User: The target is a DUF371 domain-containing protein from the TACK group of archaea, possibly just one domain of it. Where does this 66-residue minibinder sit on it?

Target: MIRATDRFKANGHRLISARHDATLEITKDAHVTKRGSCIIAVRSEKGAIDLDSEFKRLAKFPETVITLAIRCNGVEDSVVARGSRGLTFTHPTDIVFRKSGFTCGRTVAVYSDKSASLLKRSLIEEIRKEFPVEIALEAVFRAEAVNADGQDGRRE

Starting binder: MKIDKEEFLKKLEKNAKFSKGFEEGGLKNLTKYDLIDIIDDAKFHPEVTDELIEEAKKLLKQMENQ

Folding the sequences together gives this model.
């Protein structure tokens, strides 16, 4: 089992609705527009490109389980998703979890069990009060037993 | 009036840059979440036409009614 974590802070915003059914997004931007229904936190310390290098490496394996933990003013929720070979981690401001398998420079996890609309409304209520938001990402890759010997494809 | 899922996928695959954003097999198993991604994120990709977006909206509505 190989594990990597990244912990950083962002902030709430009064205009965060968190009603998007397919994605959730954490962004360095300070503003929420009408197109921001996926946004759950603003003024993030990190975009996709800034994430921990080992987290980024592990997330590129489809077998990797990715967990997002979100805490705001004593309320927390979590999201479970998967890695993908298509993740590039090139976007400077945005971090996106998707329920689909679509990848782009801001996508950091796919096949998420939750979108923005599926997060606890009590968490969103605290976020809308503009409290700090704590973000913790974890990537867990199970490199079980066989890899070094089985990888060369030969059997003795 | 009714959108054919397989014809829609063929049109989408002609947009090679956009289709490369989907993982292997992702387009074979088109879900409502793929359609939402097309409608909401892909419109910033110039290769995705307004007609394709409108077809995605109609197909999404068809899937939600079933």
């Amino acid at each position: 089992m190989i594990r990597a974590t990244d912990r950083f802070k962002a902030n709430g915003h009064r205009l965060i609705s968190a009603r998007h059914d397919a994605t959730l997004e954490i962004t360095k931007d300070a503003h929420v527009t009408k197109r921001g229904s996926c946004i759950i936190a603003v003024r993030s310390e990190k975009g996709a490109i800034d994430l921990d290098s080992e987290f980024k490496r592990l997330a590129k394996f489809p077998e990797t389980v990715i967990t997002l933990a979100i805490r705001c003013n004593g309320v927390e929720d979590s999201v479970v998703a998967r890695g993908s070979r298509g993740l590039t981690f090139t976007h400077p401001t945005d971090i996106v979890f998707r329920k689909s398998g679509f990848t782009c420079g801001r996508t950091v996890a796919v096949y998420s069990d939750k979108s923005a609309s599926l997060l606890k409304r009590s968490l969103i209520e605290e976020i809308r009060k503009e409290f700090p938001v704590e973000i913790a990402l974890e990537a867990v890759f199970r490199a079980e037993a066989v890899n070094a010997d089985g990888q060369d494809g030969r059997r003795e | 009036m009714k959108i054919d899922k397989e014809e829609f996928l063929k049109k989408l695959e002609k947009n090679a840059k956009f289709s490369k954003g989907f993982e292997e097999g992702g387009l074979k198993n088109l879900t409502k979440y793929d359609l939402i991604d097309i409608i909401d994120d892909a419109k910033f990709h110039p290769e995705v036409t307004d007609e394709l977006i409108e077809e995605a909206k109609k197909l999404l509505k068809q899937m939600e009614n079933q």

Reply: The site is mostly loops, including target residues H20 to A22, K99 to C104 and R106, with R98 on a strand. All structures and binding effects here are computed predictions, not measurements.

On the binder's second helix, F18 and F22 rest against target F102, and G21 forms a backbone hydrogen bond with target T103. From the third helix, Y33 and I36 meet target A22, while D37, D40 and D41 face the target's R98, H20 and R106. Each variant is built on the best design so far and compared with it.

User: Are the binder replacements F to H at position 18 and D to Y at position 37 harmful or helpful?

Reply: Harmful, apparently: predicted binding is weaker, so the starting design stays. Binder F18 lies against target F102, while binder D37 forms a salt bridge with target R98, hydrogen-bonds to S100 and touches F102. The variant cannot be placed reliably, so its contacts are unknown. Losing the charge pair or making position 18 more polar could each contribute.

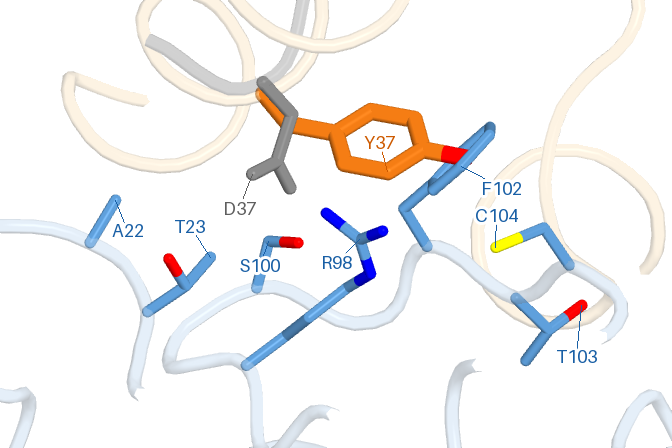
D to Y at position 37, with the variant laid onto the earlier pose, showing the old side chain in gray, the new in orange and target residues including R98, S100 and F102 in blue. The close-ups each come from a single predicted structure, whose polar contacts are dashed; some don't hold up in repeat predictions, and the text doesn't count them.

User: How do E to M at position 23, L to E at position 27 and L to I at position 30 alter the interaction?

Reply: They enhance it in the prediction, and all are carried forward. Binder L27 has no stable contact, whereas E27 lies against target Y111 and hydrogen-bonds to it. The binder's G25 backbone also gains a hydrogen bond to Y111, and its E24 now meets target G86. Binder M23 loses E23's faint touch on target S84, and position 30 has no lasting contact either way. Glutamate suits a tyrosine hydroxyl, but its effect is not isolated.

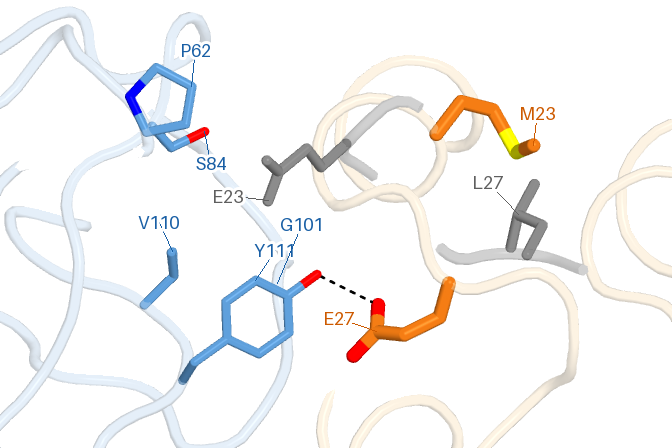
E to M at position 23 and L to E at position 27, with target S84, G101 and Y111.

User: I'm tempted to skip E to T at position 24 with E to K at position 54. Would I miss a better binder?

Reply: Yes, keep both; the variant is predicted to bind better. In the binder's loop, E24 leans on target G86, and T24 leans on target R85 instead. Position 54, in the fourth helix, engages the target in neither form. A shorter, neutral side chain may fit the loop better, though either replacement could be responsible.

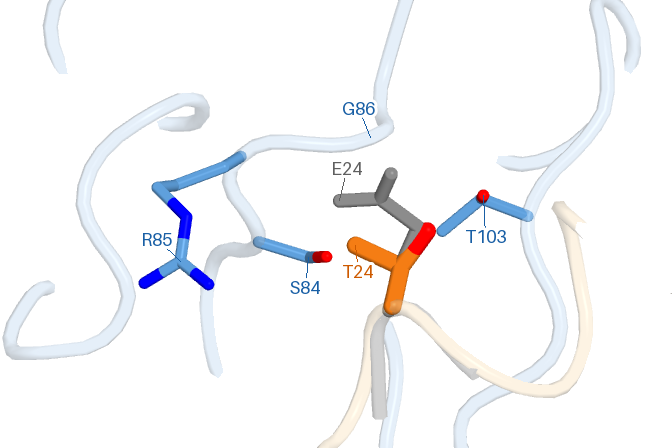
E to T at position 24, with target S84, R85, G86 and T103.

User: Do L to F at position 12, K to T at position 28 and E to K at position 64 hurt or help?

Reply: They help, according to the prediction, and join the best design so far. Binder positions 12 and 28 are in loops and 64 is in the fourth helix. None touches the target consistently before or after, so the contacts don't explain the gain.

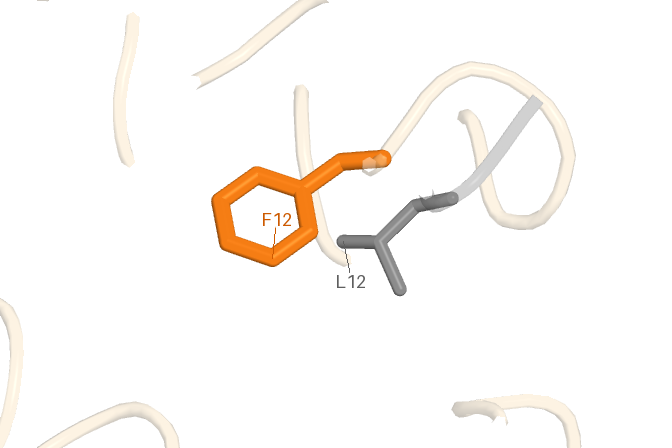
L to F at position 12, with no target residue near enough to draw.

User: What does I to M at position 36 do to the interaction?

Reply: It leaves predicted binding about the same, so I36 stays. On the third helix, isoleucine meets target A22, and the longer methionine also reaches target D21. Binder T24 gains a hydrogen bond to target T103 too. Either hydrophobic side chain seems to serve, and added contacts need not mean a better design.

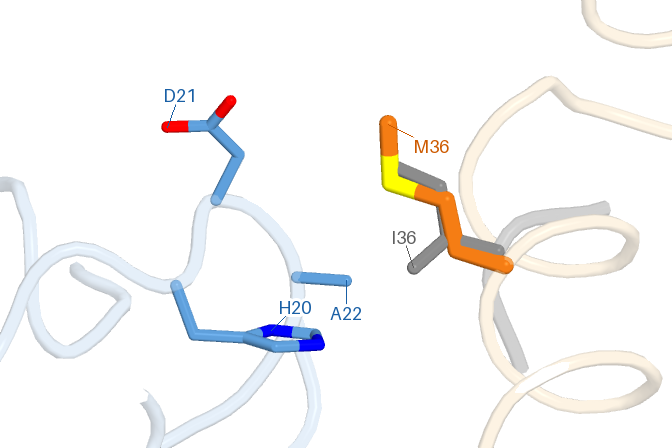
I to M at position 36, with target H20, D21 and A22.

User: Would dropping D to Q at position 37 with D to A at position 41 mean missing a better binder?

Reply: No, drop them; predicted binding declines sharply. Binder D37 pairs with target R98 and hydrogen-bonds to S100, while binder D41 pairs with target R98 and R106. The variant has no dependable placement. These arginines probably need negative partners, which neither glutamine nor alanine supplies.

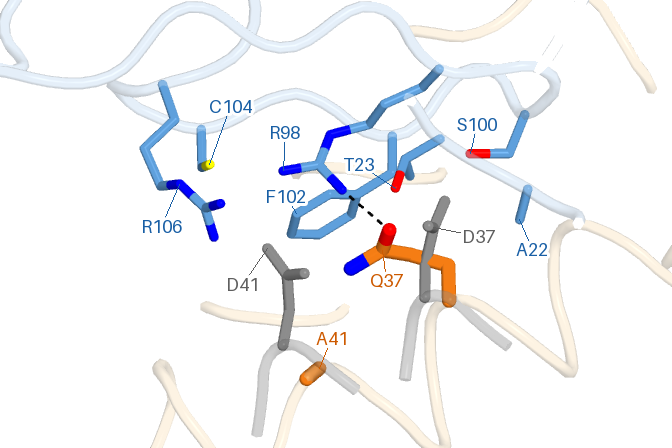
D to Q at position 37 and D to A at position 41, with target R98, S100, F102 and R106.

User: Is Y to E at position 33 harmful or helpful?

Reply: Very harmful, the prediction suggests, so Y33 stays. This third-helix ring lies across target A22, K99 and S100, and with glutamate no trustworthy complex emerges. Although the nearby lysine might seem to invite an acid, this patch appears to prefer a broad packing surface.

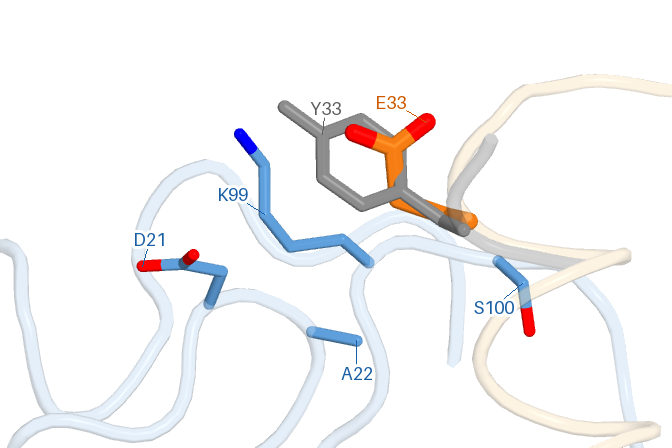
Y to E at position 33, with target D21, A22, K99 and S100.

User: How does N to D at position 15 alter the interaction?

Reply: The modelled interaction is enhanced, and D15 is carried forward. The replacement adds a negative charge to a binder loop with little change in shape. Neither residue holds a contact with the target, so the reason is unclear.

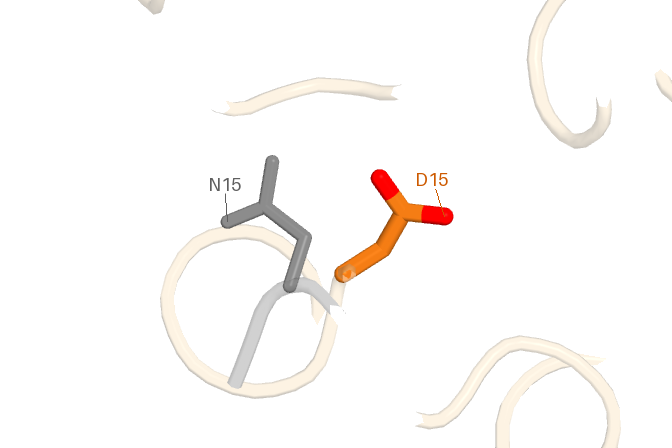
N to D at position 15, with no target residue close enough to show.

User: Would I lose anything by skipping F to M at position 22, I to L at position 36 and D to L at position 41?

Reply: No, leave them out; expected binding is far weaker. Beforehand, binder F22 rests on target F102 and binder I36 on target A22, while binder D41 bridges target R98 and R106 and touches F102. Afterwards, the binder's position is uncertain. Leucine cannot replace those salt bridges, a plausible cause, although the other replacements may contribute.

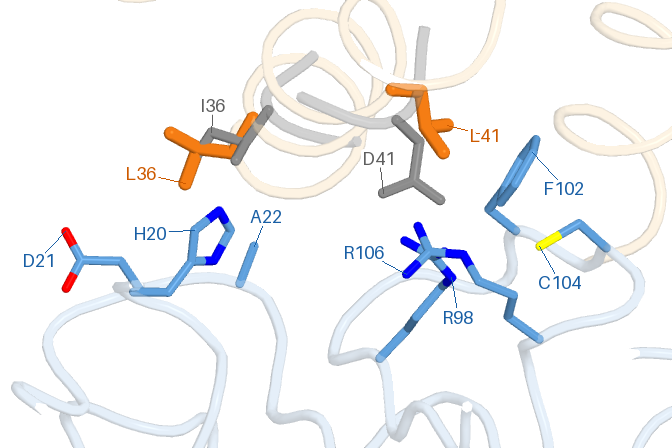
D to L at position 41 and I to L at position 36, with target A22, R98, F102 and R106.

User: Are Y to F at position 33, D to N at position 40 and D to Q at position 41 harmful or helpful?

Reply: Strongly harmful in the prediction, so none is kept. The binder sits differently: F33 meets target P92 instead of A22, K99 and S100, and binder N40 lacks D40's hydrogen bond to target H20. Binder Q41 trades the arginine salt bridges for hydrogen bonds to target T103 and the G86 backbone, and lies against T103 and C104. The removed charges and hydroxyl may together help set the binder's orientation.

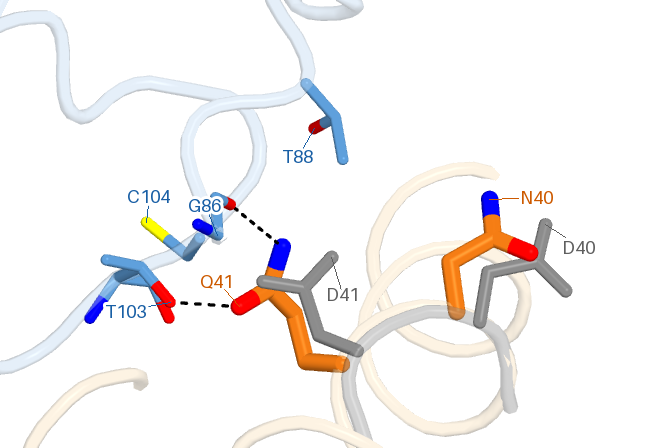
D to Q at position 41 and D to N at position 40, with the old binder laid onto the new pose beside target G86, T88, T103 and C104.

User: What happens to the interaction with F to N at position 18, E to L at position 27 and Y to F at position 33?

Reply: It is predicted to diminish greatly, and the variant is set aside. The original residues meet separate parts of the target: F102, Y111 and the patch around A22, respectively. No reliable arrangement shows what their replacements do. Binder F33 again accompanies a large loss, but with other replacements present, the missing hydroxyl cannot be singled out.

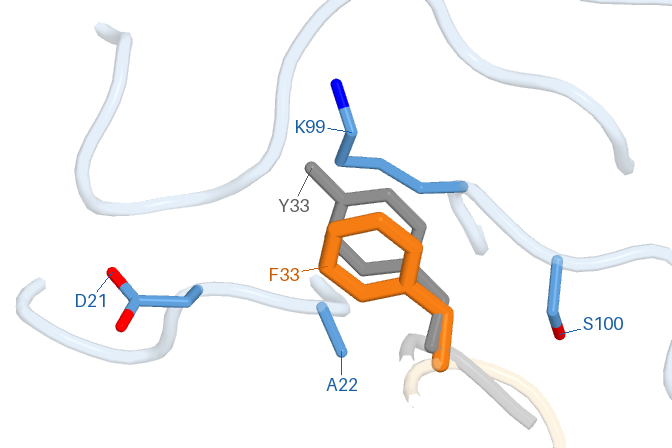
Y to F at position 33, with target D21, A22, K99 and S100.

User: If I pass over F to M at position 22, E to D at position 27 and D to E at position 40, do I miss a better binder?

Reply: No, pass over them; computed binding falls steeply. Binder M22 still meets target F102, and binder D27 hydrogen-bonds to target Y111 where E27 rests against it. Binder E40 only grazes target H20, losing D40's hydrogen bond. New contacts from binder T24 and H45, to target T103 and F102 respectively, don't compensate. Charge is unchanged, so side-chain length and shape probably matter.

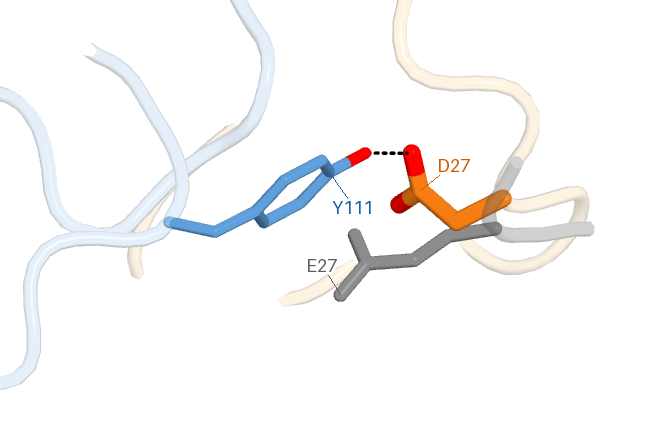
E to D at position 27, with target Y111.

User: Do G to V at position 21 and F to E at position 44 hurt or help?

Reply: They hurt predicted binding badly, so neither stays. Binder V21 presses against target F102 and T103 but lacks G21's backbone hydrogen bond to T103. On the third helix, F44 lies against target R106, which E44 hardly reaches despite its opposite charge. Binder H45 gains contact with target F102. Valine may obstruct the close backbone approach, and the arginine's flat face may favor a ring.

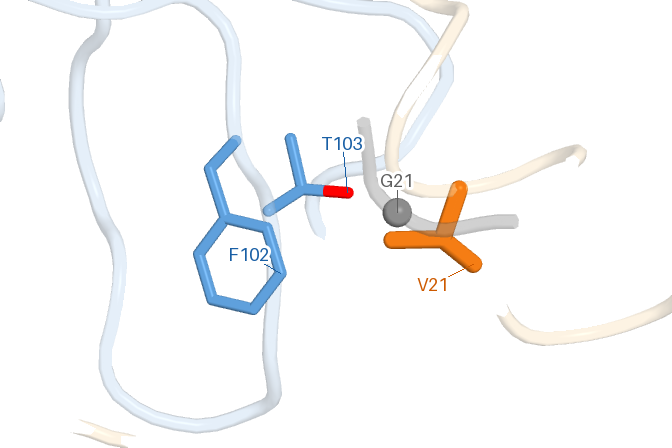
G to V at position 21, with target F102 and T103.

User: How do F to P at position 22, D to N at position 37 and F to D at position 44 affect the interaction?

Reply: The modelled interaction is much diminished, and the best design so far stands. The variant removes the rings that meet target F102 and R106, plus a charge that pairs with target R98. Proline may also distort the second helix. With no convincing placement, these causes cannot be separated.

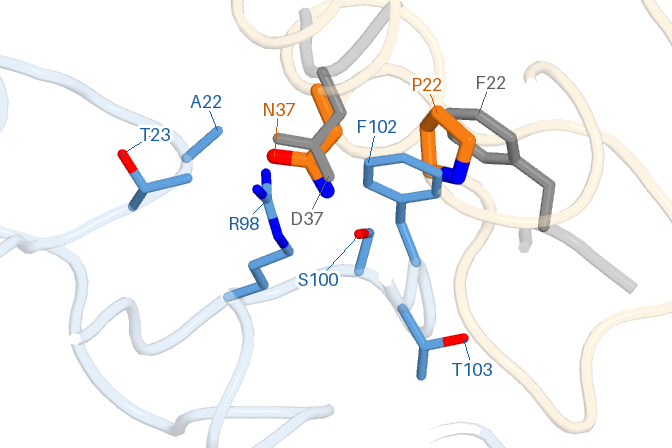
D to N at position 37 and F to P at position 22, with the variant laid onto the earlier pose beside target R98, S100, F102 and T103.

User: I'm inclined to drop Y to H at position 33 with D to Q at position 34. Would that cost me a better binder?

Reply: No, drop them; binding is predicted to be far poorer. Binder Y33 covers target A22, K99 and S100, while its neighbor D34 only brushes target S100 and G101. The new contacts are too uncertain to describe. Histidine's smaller, more polar ring may be a poor substitute, though Q34 could share the blame.

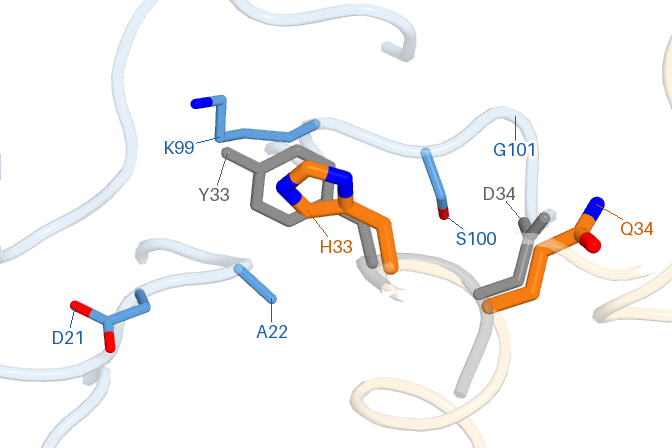
Y to H at position 33 and D to Q at position 34, with target A22, K99, S100 and G101.

User: Are T to A at position 24 and Y to L at position 33 harmful or helpful?

Reply: Very harmful, by the prediction, so neither is adopted. Binder T24 skims target S84, G86, G101 and T103, and A24 skims only G101 and T103. Binder L33 reaches the same target residues as Y33, while binder D41 loses contact with target F102. Leucine may fill the patch less well than a flat ring, but the contacts hardly explain so large a loss.

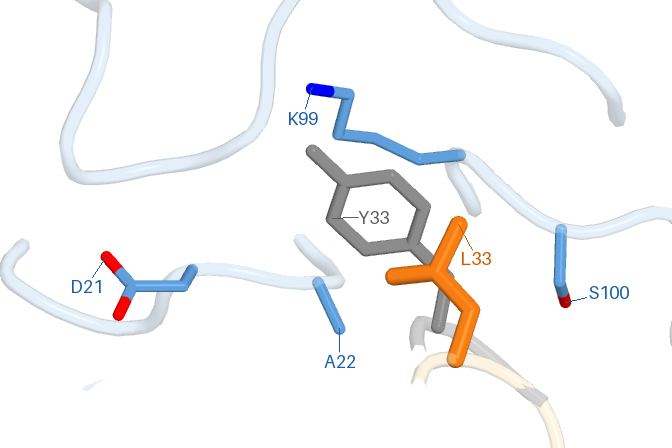
Y to L at position 33, with target D21, A22, K99 and S100.

User: Which design is best overall?

Reply: The variant that introduces D15, which is predicted to bind far better than the start, with a confidently modelled interface. It also carries F12, M23, T24, E27, T28, I30, K54 and K64.

Final binder: MKIDKEEFLKKFEKDAKFSKGFMTGGETNITKYDLIDIIDDAKFHPEVTDELIKEAKKLLKQMKNQ

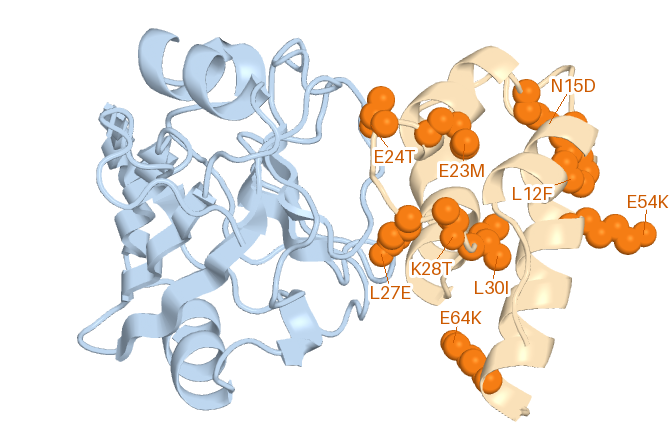
The whole final complex, with the target in pale blue, the binder in pale orange and side chains that differ from the start as orange spheres.

User: What does this target want from a binder?

Reply: The predictions favor aspartates at binder positions 37 and 41, facing the target's R98 and R106 patch, and at 40, facing target H20. They favor aromatic rings at 18 and 22 against target F102 and at 44 against target R106, with glycine at 21 beside the target's T103 backbone. Most of that is inferred from combined replacements. Tyrosine at 33, over target A22, K99 and S100, also has support from a lone replacement, while position 36 accepts isoleucine or methionine.

The predicted gains come from outside this core, in variants that include glutamate at 27 beside target Y111, threonine at 24 and residues with no direct contact. The predictions favor varying those surroundings, and they weigh against neutralizing the core acids, replacing its aromatic rings or adding bulk at position 21.